# Side-chain replacements in a minibinder against MraZ

Target, the transcriptional regulator MraZ from Bacillota: MAMYGEFTHRVDDKGRVVLPVSMREVLGDKFVIAKSVDSTLKILYLYTRKDWENIIESAARIAAKDRNKAVYVRLLSASGKDTELDSQNRVLIPIELRNYANLGKEAVLLGYNNRVEIWNKESYFSVIPDDSVISEEQAQEYADNVAAILEEIPLA

Starting binder, 67 residues: MLEIIFDPRASREERREAFRRWLVEAVRFYFRIVRLLRRTGDEEELREFIENFQAELLRVAERYRRQ

A model of the two together, with the target as the first chain:
């Protein structure tokens, strides 16, 4: 079960953001928030505890063999913090993390590849403007073609 | 949208329409993420997304066709 989606949500005065149900179903009530230390972009990642532990374990093995990667792995490992949802399904983003990601009054929550990313809204849409994607007509045409192909695949 | 696709109380036509609408949105999301990752990700992250998303499409389509 993968958490795919793009949502724009308000960040309240204390730094809390509501998680969509699709993301909560995968992340659960307790999870990890971390910095994007391996990117030129300043964004936050949410991972399940299990996935975070796997990432750190893999990174530790790589760091033992490659000094240049050890610095980035240490920064990534140090940036992860345990967190949890409140009774209103909101995650509290500490001020240091909000400053890191330059979060304002709104944030984009983006789910794919076993993580949620939390972006400054303006930064997100500067990278991928709404008008830089395929048209509604193109999307329908691709979907029709995909549907035809899927109907031809034998069921296992 | 997924809830309607697999809702046994929905008619066959309602489920088909919901599946087709879901597929359109999946295609739109796919192209947005591919474009995002070409600008911000590396080749491994992009490949991982393409593989994972294709697998999810197939999983949903297989479940839909079995009902």
């Amino acid at each position: 079960m993968a958490m795919y989606g793009e949502f724009t949500h308000r960040v309240d005065d204390k730094g809390r953001v509501v998680l969509p149900v699709s993301m909560r179903e995968v992340l659960g009530d307790k999870f990890v928030i971390a910095k994007s230390v391996d990117s030129t972009l300043k964004i936050l990642y949410l991972y399940t505890r299990k996935d975070w532990e796997n990432i750190i374990e893999s990174a530790a093995r790589i760091a033992a063999k490659d000094r240049n990667k050890a610095v980035y792995v240490r920064l990534l490992s140090a940036s992860g913090k345990d967190t949890e949802l409140d009774s209103q399904n909101r995650v509290l983003i500490p001020i240091e993390l909000r400053n890191y990601a330059n979060l304002g009054k709104e944030a984009v929550l983006l789910g794919y590849n076993n993580r949620v990313e939390i972006w400054n809204k303006e930064s997100y849409f500067s990278v991928i403007p709404d008008d830089s994607v395929i048209s509604e007509e193109q999307a329908q045409e691709y979907a029709d073609n995909v549907a035809a192909i899927l109907e031809e695949i034998p069921l296992a | 949208m997924l809830e309607i696709i697999f809702d046994p109380r929905a008619s066959r036509e309602e489920r088909r329409e919901a599946f087709r609408r879901w597929l359109v949105e999946a295609v739109r999301f796919y192209f947005r993420i591919v474009r995002l990752l070409r600008r911000t990700g590396d080749e491994e992250e992009l490949r991982e997304f393409i593989e994972n998303f294709q697998a999810e499409l197939l999983r949903v389509a297989e479940r839909y066709r079995r009902q």

Binder helix 2 lies against the target helix around Y142 and A143 and reaches the strands carrying L110, Y112 and W119. Binder helix 3 meets target Y4, N113 and the C-terminal tail. All structures and outcomes here are computed: a structure prediction model's assessment of the interface decides each effect, and nothing is measured experimentally.

Each mutant is compared with the reference, the best design so far, which is initially the starting binder.

## F29I/F31L

Both replacements are in binder helix 2, where F29 rests on target Y4, G5 and L110, and F31 on target I134 and Y142. The mutant ranks far worse. The model cannot place the binder with confidence, so no new contacts can be read. Losing two aromatic rings probably removes too much packing surface, but their effects cannot be separated.

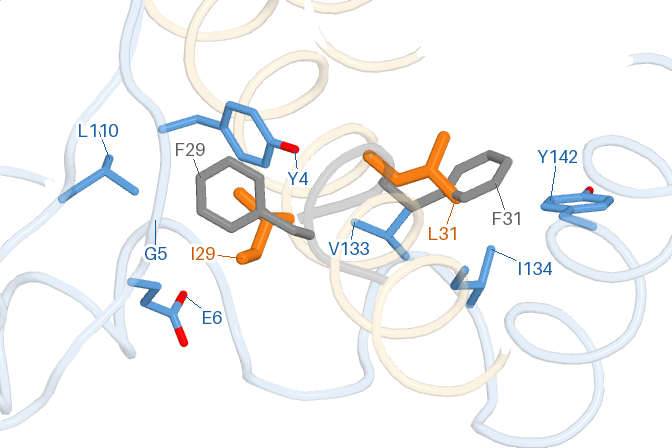
F29I/F31L, with old side chains gray, new ones orange and target residues blue, including Y4, L110, I134 and Y142. Throughout, dashed lines are the polar contacts of just the one model drawn; the discussion ignores those that don't recur across predictions.

## F29V/L37A

Binder F29 sits on target Y4, G5 and L110, while L37, further along helix 2, leans on target Y112. The modelled interface deteriorates sharply. V29 reaches only target G5 and E6, and A37 hardly meets Y112. The smaller side chains probably leave the target strands poorly covered.

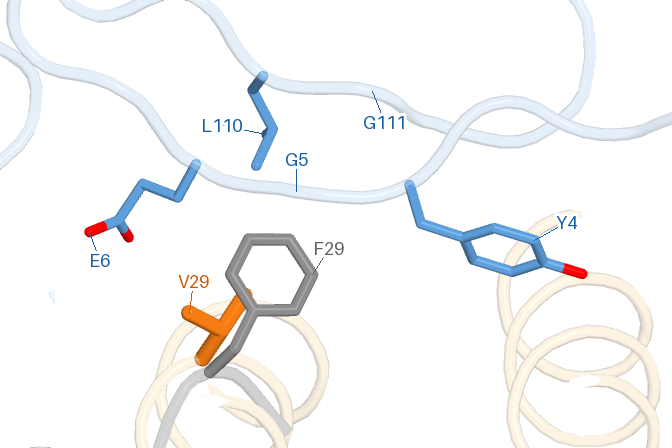
F29V beside target Y4, G5, E6 and L110.

## E48L/R66H

In binder helix 3, E48 lies against target N113, and R66 grazes target L155 and A156. The ranking is about the same. L48 only brushes N113 and H66 has no stable partner, suggesting that neither original contact contributes much.

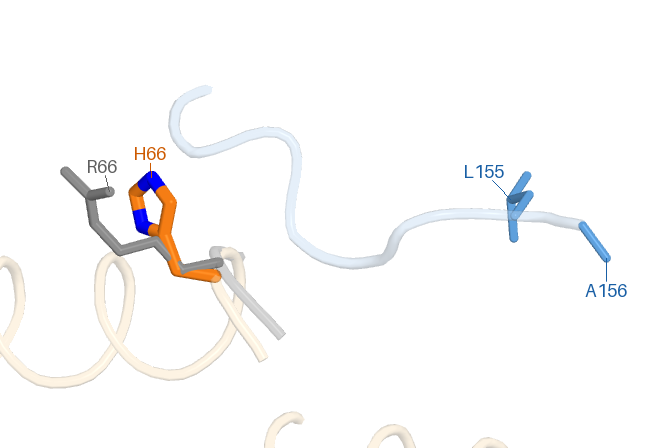
R66H near target L155 and A156.

## R20L/R28A

Two helix 2 arginines are replaced: R20 forms a salt bridge with target D144 and touches A147, and R28 rests on target A139. This mutant ranks worse. The salt bridge is gone, and L20 and A28 scarcely reach the two target alanines. Lost charge pairing or lost packing could be responsible.

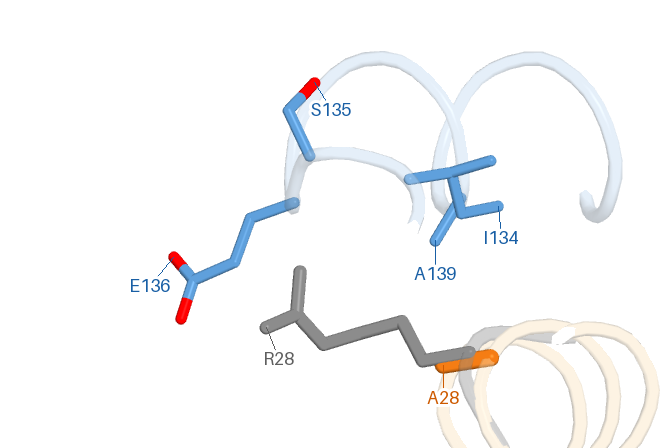
R28A with target I134, E136 and A139.

## F49V

Binder F49, in helix 3, contacts the target aromatics Y4 and Y112. With valine, predicted affinity is far lower. No reliable binding pose emerges. A short, branched side chain presumably cannot span the two tyrosines as a phenyl ring does.

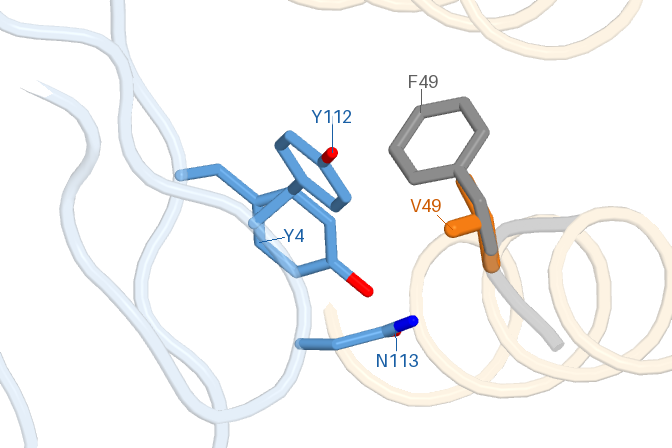
F49V with target Y4, Y112 and N113.

## L23F

In binder helix 2, L23 fits against target A143, V146 and A147. The replacement ranks far worse. F23 keeps A143 and V146 but loses A147, and neighbouring binder V24 loses target A139. The ring is probably too bulky for this close approach between helices.

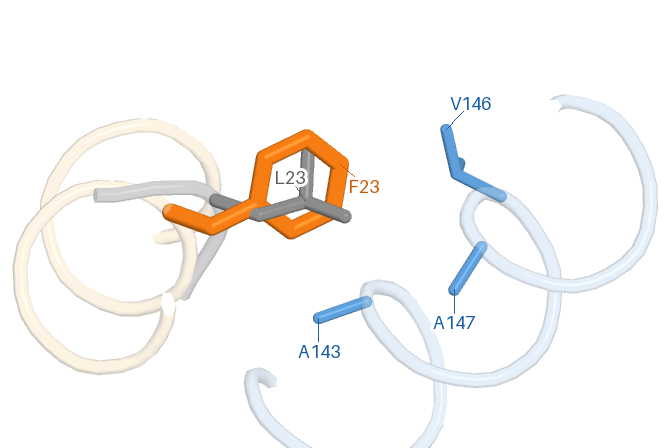
L23F against target A143, V146 and A147.

## V24I

Binder V24 touches A139, Q140 and A143 on the same target helix. Predicted affinity is essentially unchanged. I24 retains Q140 and A143 but not A139, so the extra carbon seems tolerated without adding useful packing.

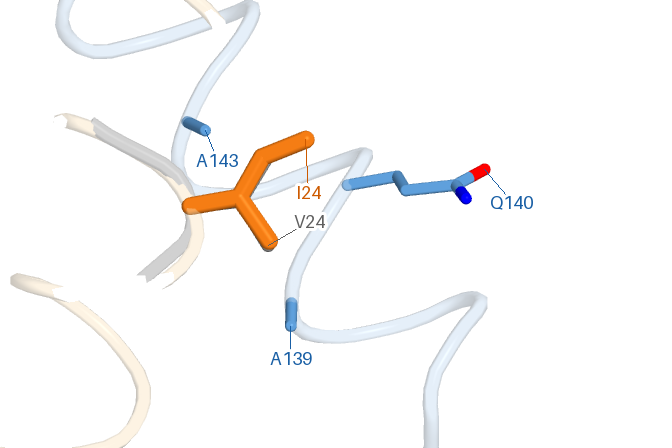
V24I beside target A139, Q140 and A143.

## R20M/F31V

Binder R20 pairs with target D144 and touches A147, while binder F31 contacts target I134 and Y142. The mutant ranks level with the reference. M20 lies on target A143 and A147, and V31 keeps only I134. Either the lost contacts matter little or methionine's packing offsets them.

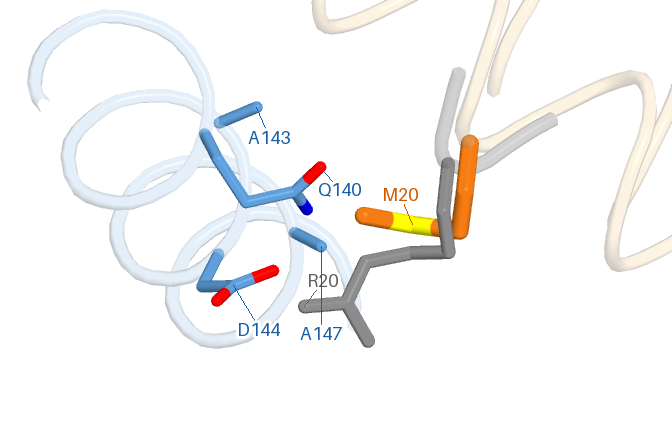
R20M with target A143, D144 and A147.

## D42R

Binder D42, in the loop between helices 2 and 3, has no persistent contact with the target. The modelled interface improves, and this mutant becomes the reference. R42 forms a salt bridge with target E117, hydrogen-bonds to Y112 and rests on L41. Swapping a short acid for a long, positive side chain probably helps by reaching these partners, despite the like charge of nearby target R115.

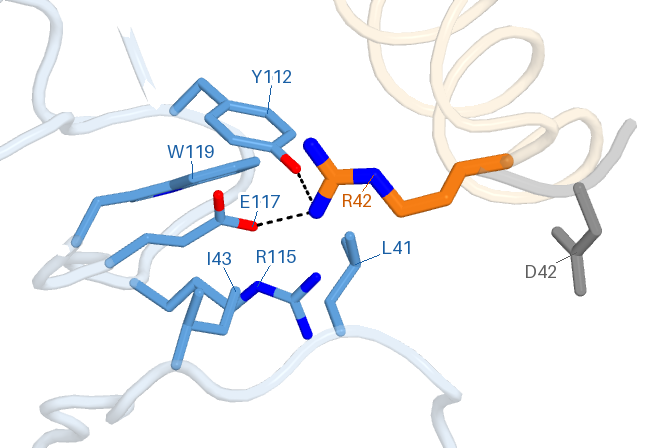
D42R among target L41, Y112, R115 and E117.

## R20E

This replacement reverses the charge of binder R20, which pairs with target D144 in the new reference. The ranking hardly moves. E20 makes no lasting target contact, which suggests that the salt bridge is dispensable.

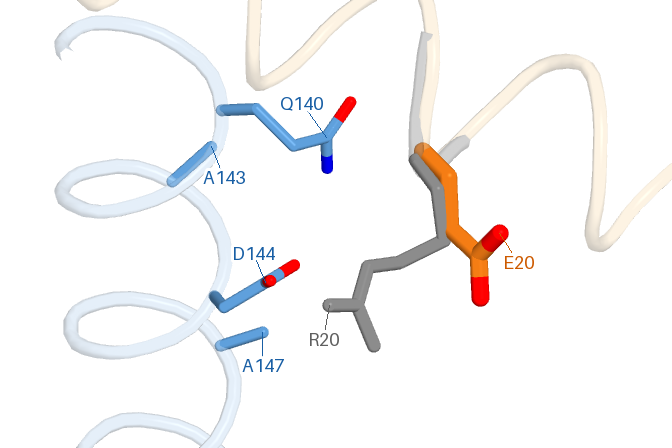
R20E near target Q140, D144 and A147.

## R20N/E62Q

Binder R20 pairs with target D144, and E62 in helix 3 skims target L155 and A156. Predicted affinity stays about the same. N20 hydrogen-bonds to target Q140, while Q62 only brushes the tail from I153 to A156. One peripheral polar contact appears to stand in for another.

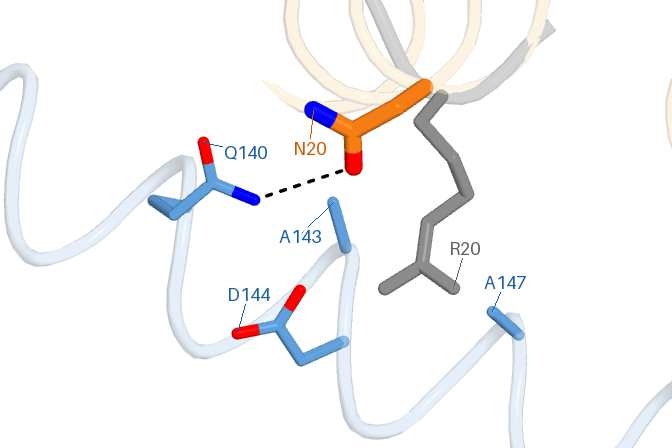
R20N with target Q140, A143 and D144.

## R20F/F49R

Binder R20, the partner of target D144, is replaced along with F49, which spans target Y4 and Y112. The modelled interface deteriorates greatly. F20 just grazes target A147. R49 keeps Y112, but both it and binder F53 lose target Y4. Given F49V, the likelier cause is position 49, where a charge now enters an aromatic cluster.

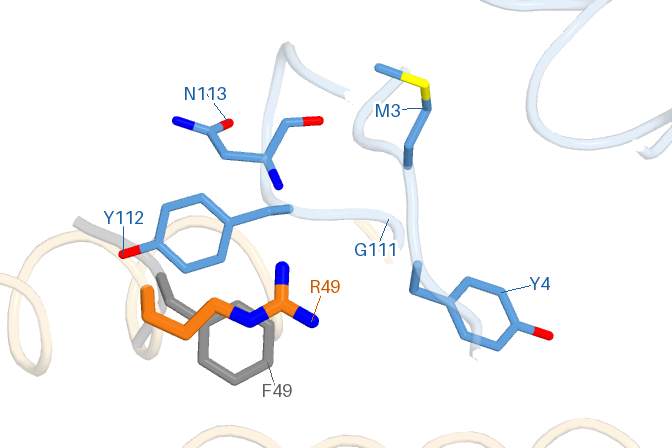
F49R beside target Y4, Y112 and N113.

## E48G

Binder E48 rests against target N113 from helix 3. Removing its side chain leaves the ranking much as it was. G48 has little contact with N113, but binder N52 now packs against that residue, possibly compensating.

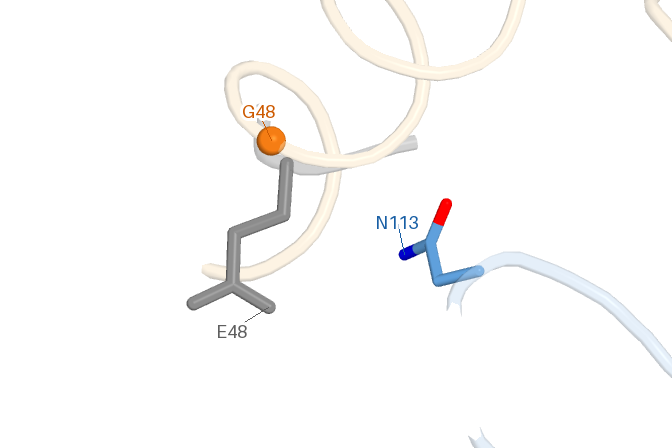
E48G next to target N113.

## L23M/F29I

In helix 2, L23 contacts target A143, V146 and A147, and F29 covers target Y4, G5 and L110. Predicted affinity is much lower. M23 holds only V146, and I29 loses L110. Both remain hydrophobic, so shape probably matters, though either replacement could dominate.

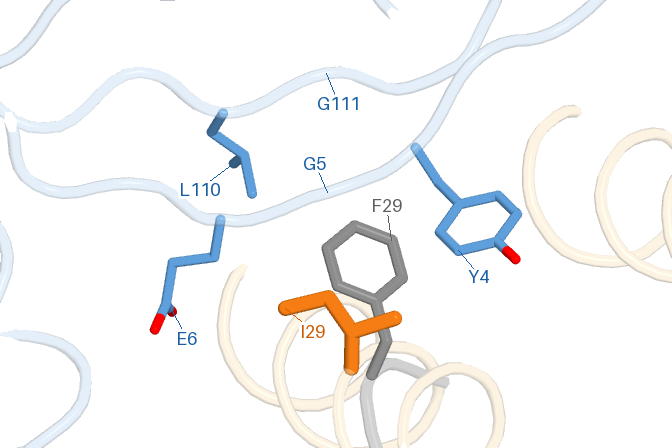
F29I with target Y4, G5 and L110.

## R28K

Binder R28 lies on target A139. The lysine mutant ranks about equally. K28 keeps that contact and forms a salt bridge with target E136, so either long, positive side chain seems to serve. With position 20 proving tolerant, this hints that R28A drives the loss in R20L/R28A, although it is not tested alone.

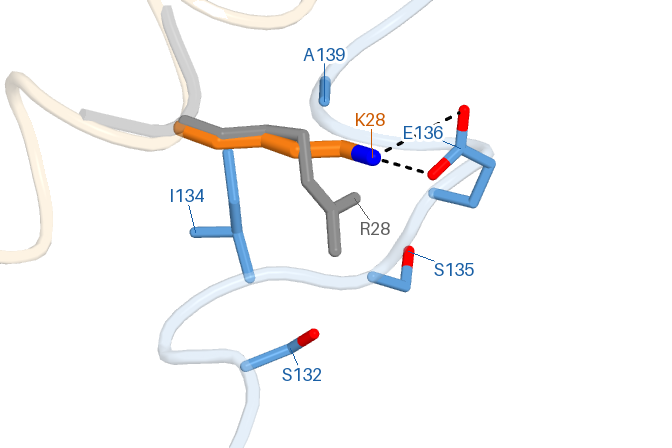
R28K with target E136 and A139.

## T40L

At the end of binder helix 2, T40 touches target L41. The modelled interface is neither better nor worse. L40 also reaches target W119 and V127, but binder L36 loses W119 and binder R42 loses L41. The larger side chain appears mainly to take over its neighbours' packing.

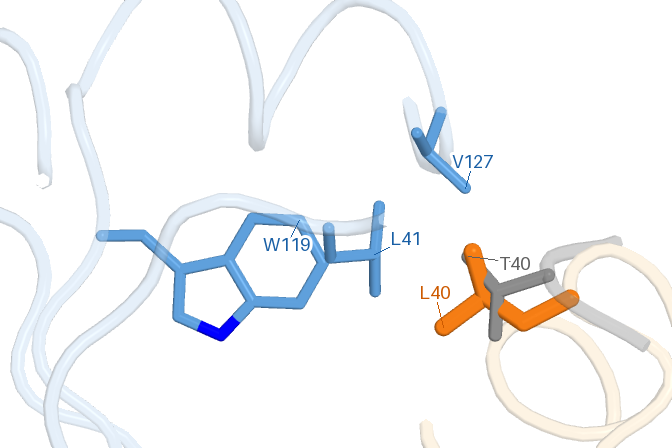
T40L among target L41, W119 and V127.

## A61S/E62Q

In helix 3, A61 sits on target L150, and E62 lightly touches target L155 and A156. The mutant ranks better and becomes the reference, retaining D42R. S61 stays on L150, while Q62 packs against L155 and hydrogen-bonds to the backbone of target P154 and A156. Binder L58 also gains target I153.

Unlike glutamate, glutamine can donate hydrogen bonds to backbone oxygens, which may suit this tail. However, R20N/E62Q brings no gain, so the credit stays with the pair.

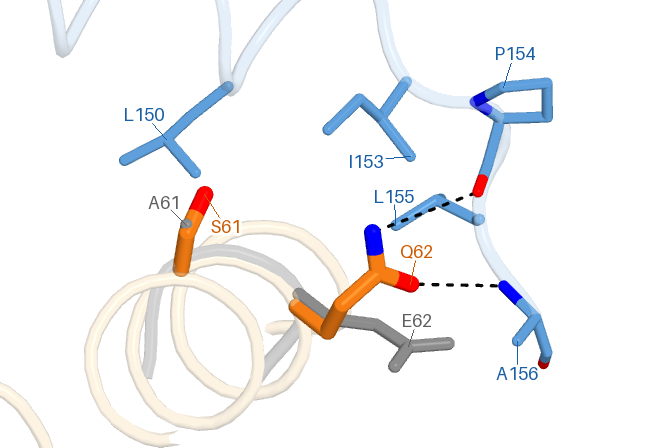
A61S/E62Q along target L150, I153, P154, L155 and A156.

## F29Q/F31M

Binder F29 covers target Y4, G5 and L110, and binder F31 meets target I134 and Y142. Predicted affinity is lower. Q29 contacts target M3 instead, and M31 keeps only Y142. Binder F49 and F53 also trade target Y4 for M3. The target's N-terminus seems to rearrange, which may explain why the loss is smaller than in the other F29 mutants.

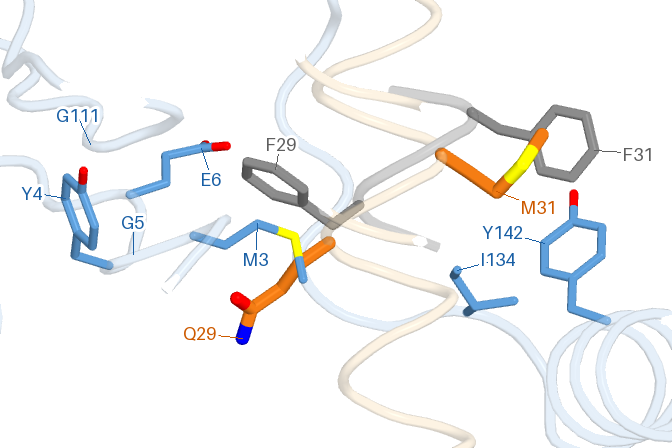
F29Q/F31M with target M3, Y4, I134 and Y142.

## L23V/R59I

Binder L23 nestles against target A143, V146 and A147, while R59 in helix 3 only grazes target M1. The mutant ranks far worse. V23 loses A147, and I59 has no stable partner. Position 23 is the likelier cause: valine, like phenylalanine and methionine, fails to keep all of leucine's contacts.

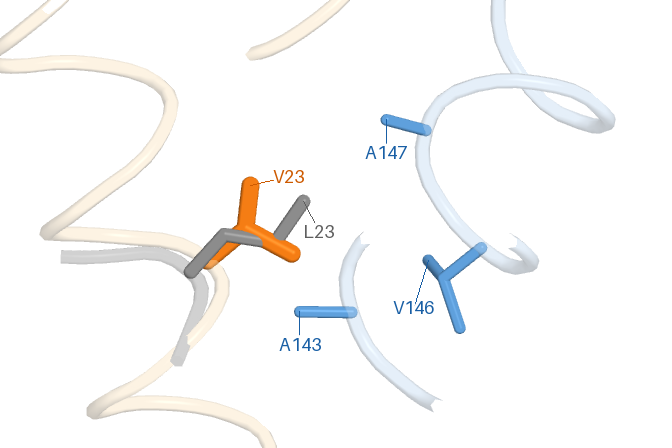
L23V against target A143, V146 and A147.

## D42R/A61S/E62Q

The best design overall carries these three replacements. It ranks far better than the start, and its interface is predicted with confidence.

Final binder: MLEIIFDPRASREERREAFRRWLVEAVRFYFRIVRLLRRTGREEELREFIENFQAELLRVSQRYRRQ

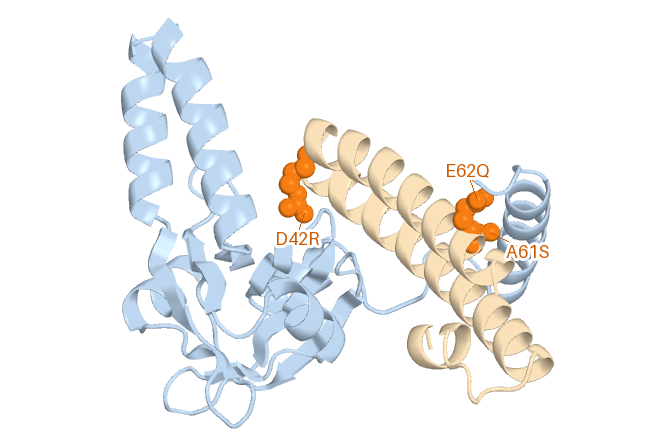
The final complex, with MraZ pale blue, the binder pale orange and the D42R/A61S/E62Q side chains as orange spheres.

## What MraZ wants from a binder

The predictions favor a closely fitted hydrophobic core. Single replacements give the clearest support to leucine at binder position 23, against target A143, V146 and A147, and to phenylalanine at 49, across target Y4 and Y112. Phenylalanine at 29 also looks important: every mutant lacking it ranks worse, although each carries a second replacement. Binder R32, L36 and R65 make extensive modelled contacts but remain untested.

Around the core, the predictions favor arginine at binder position 42, facing target E117 and Y112, and serine at 61 together with glutamine at 62, along the target's tail. A long, positive side chain at 28 is probably worth keeping. Binder positions 20 and 48 accept varied chemistry, and V24I and T40L are tolerated without benefit.

The changes to avoid are reshaping binder L23, putting a small or charged residue at 49, and giving up the ring at 29. At these sites, hydrophobicity alone does not appear to preserve predicted affinity.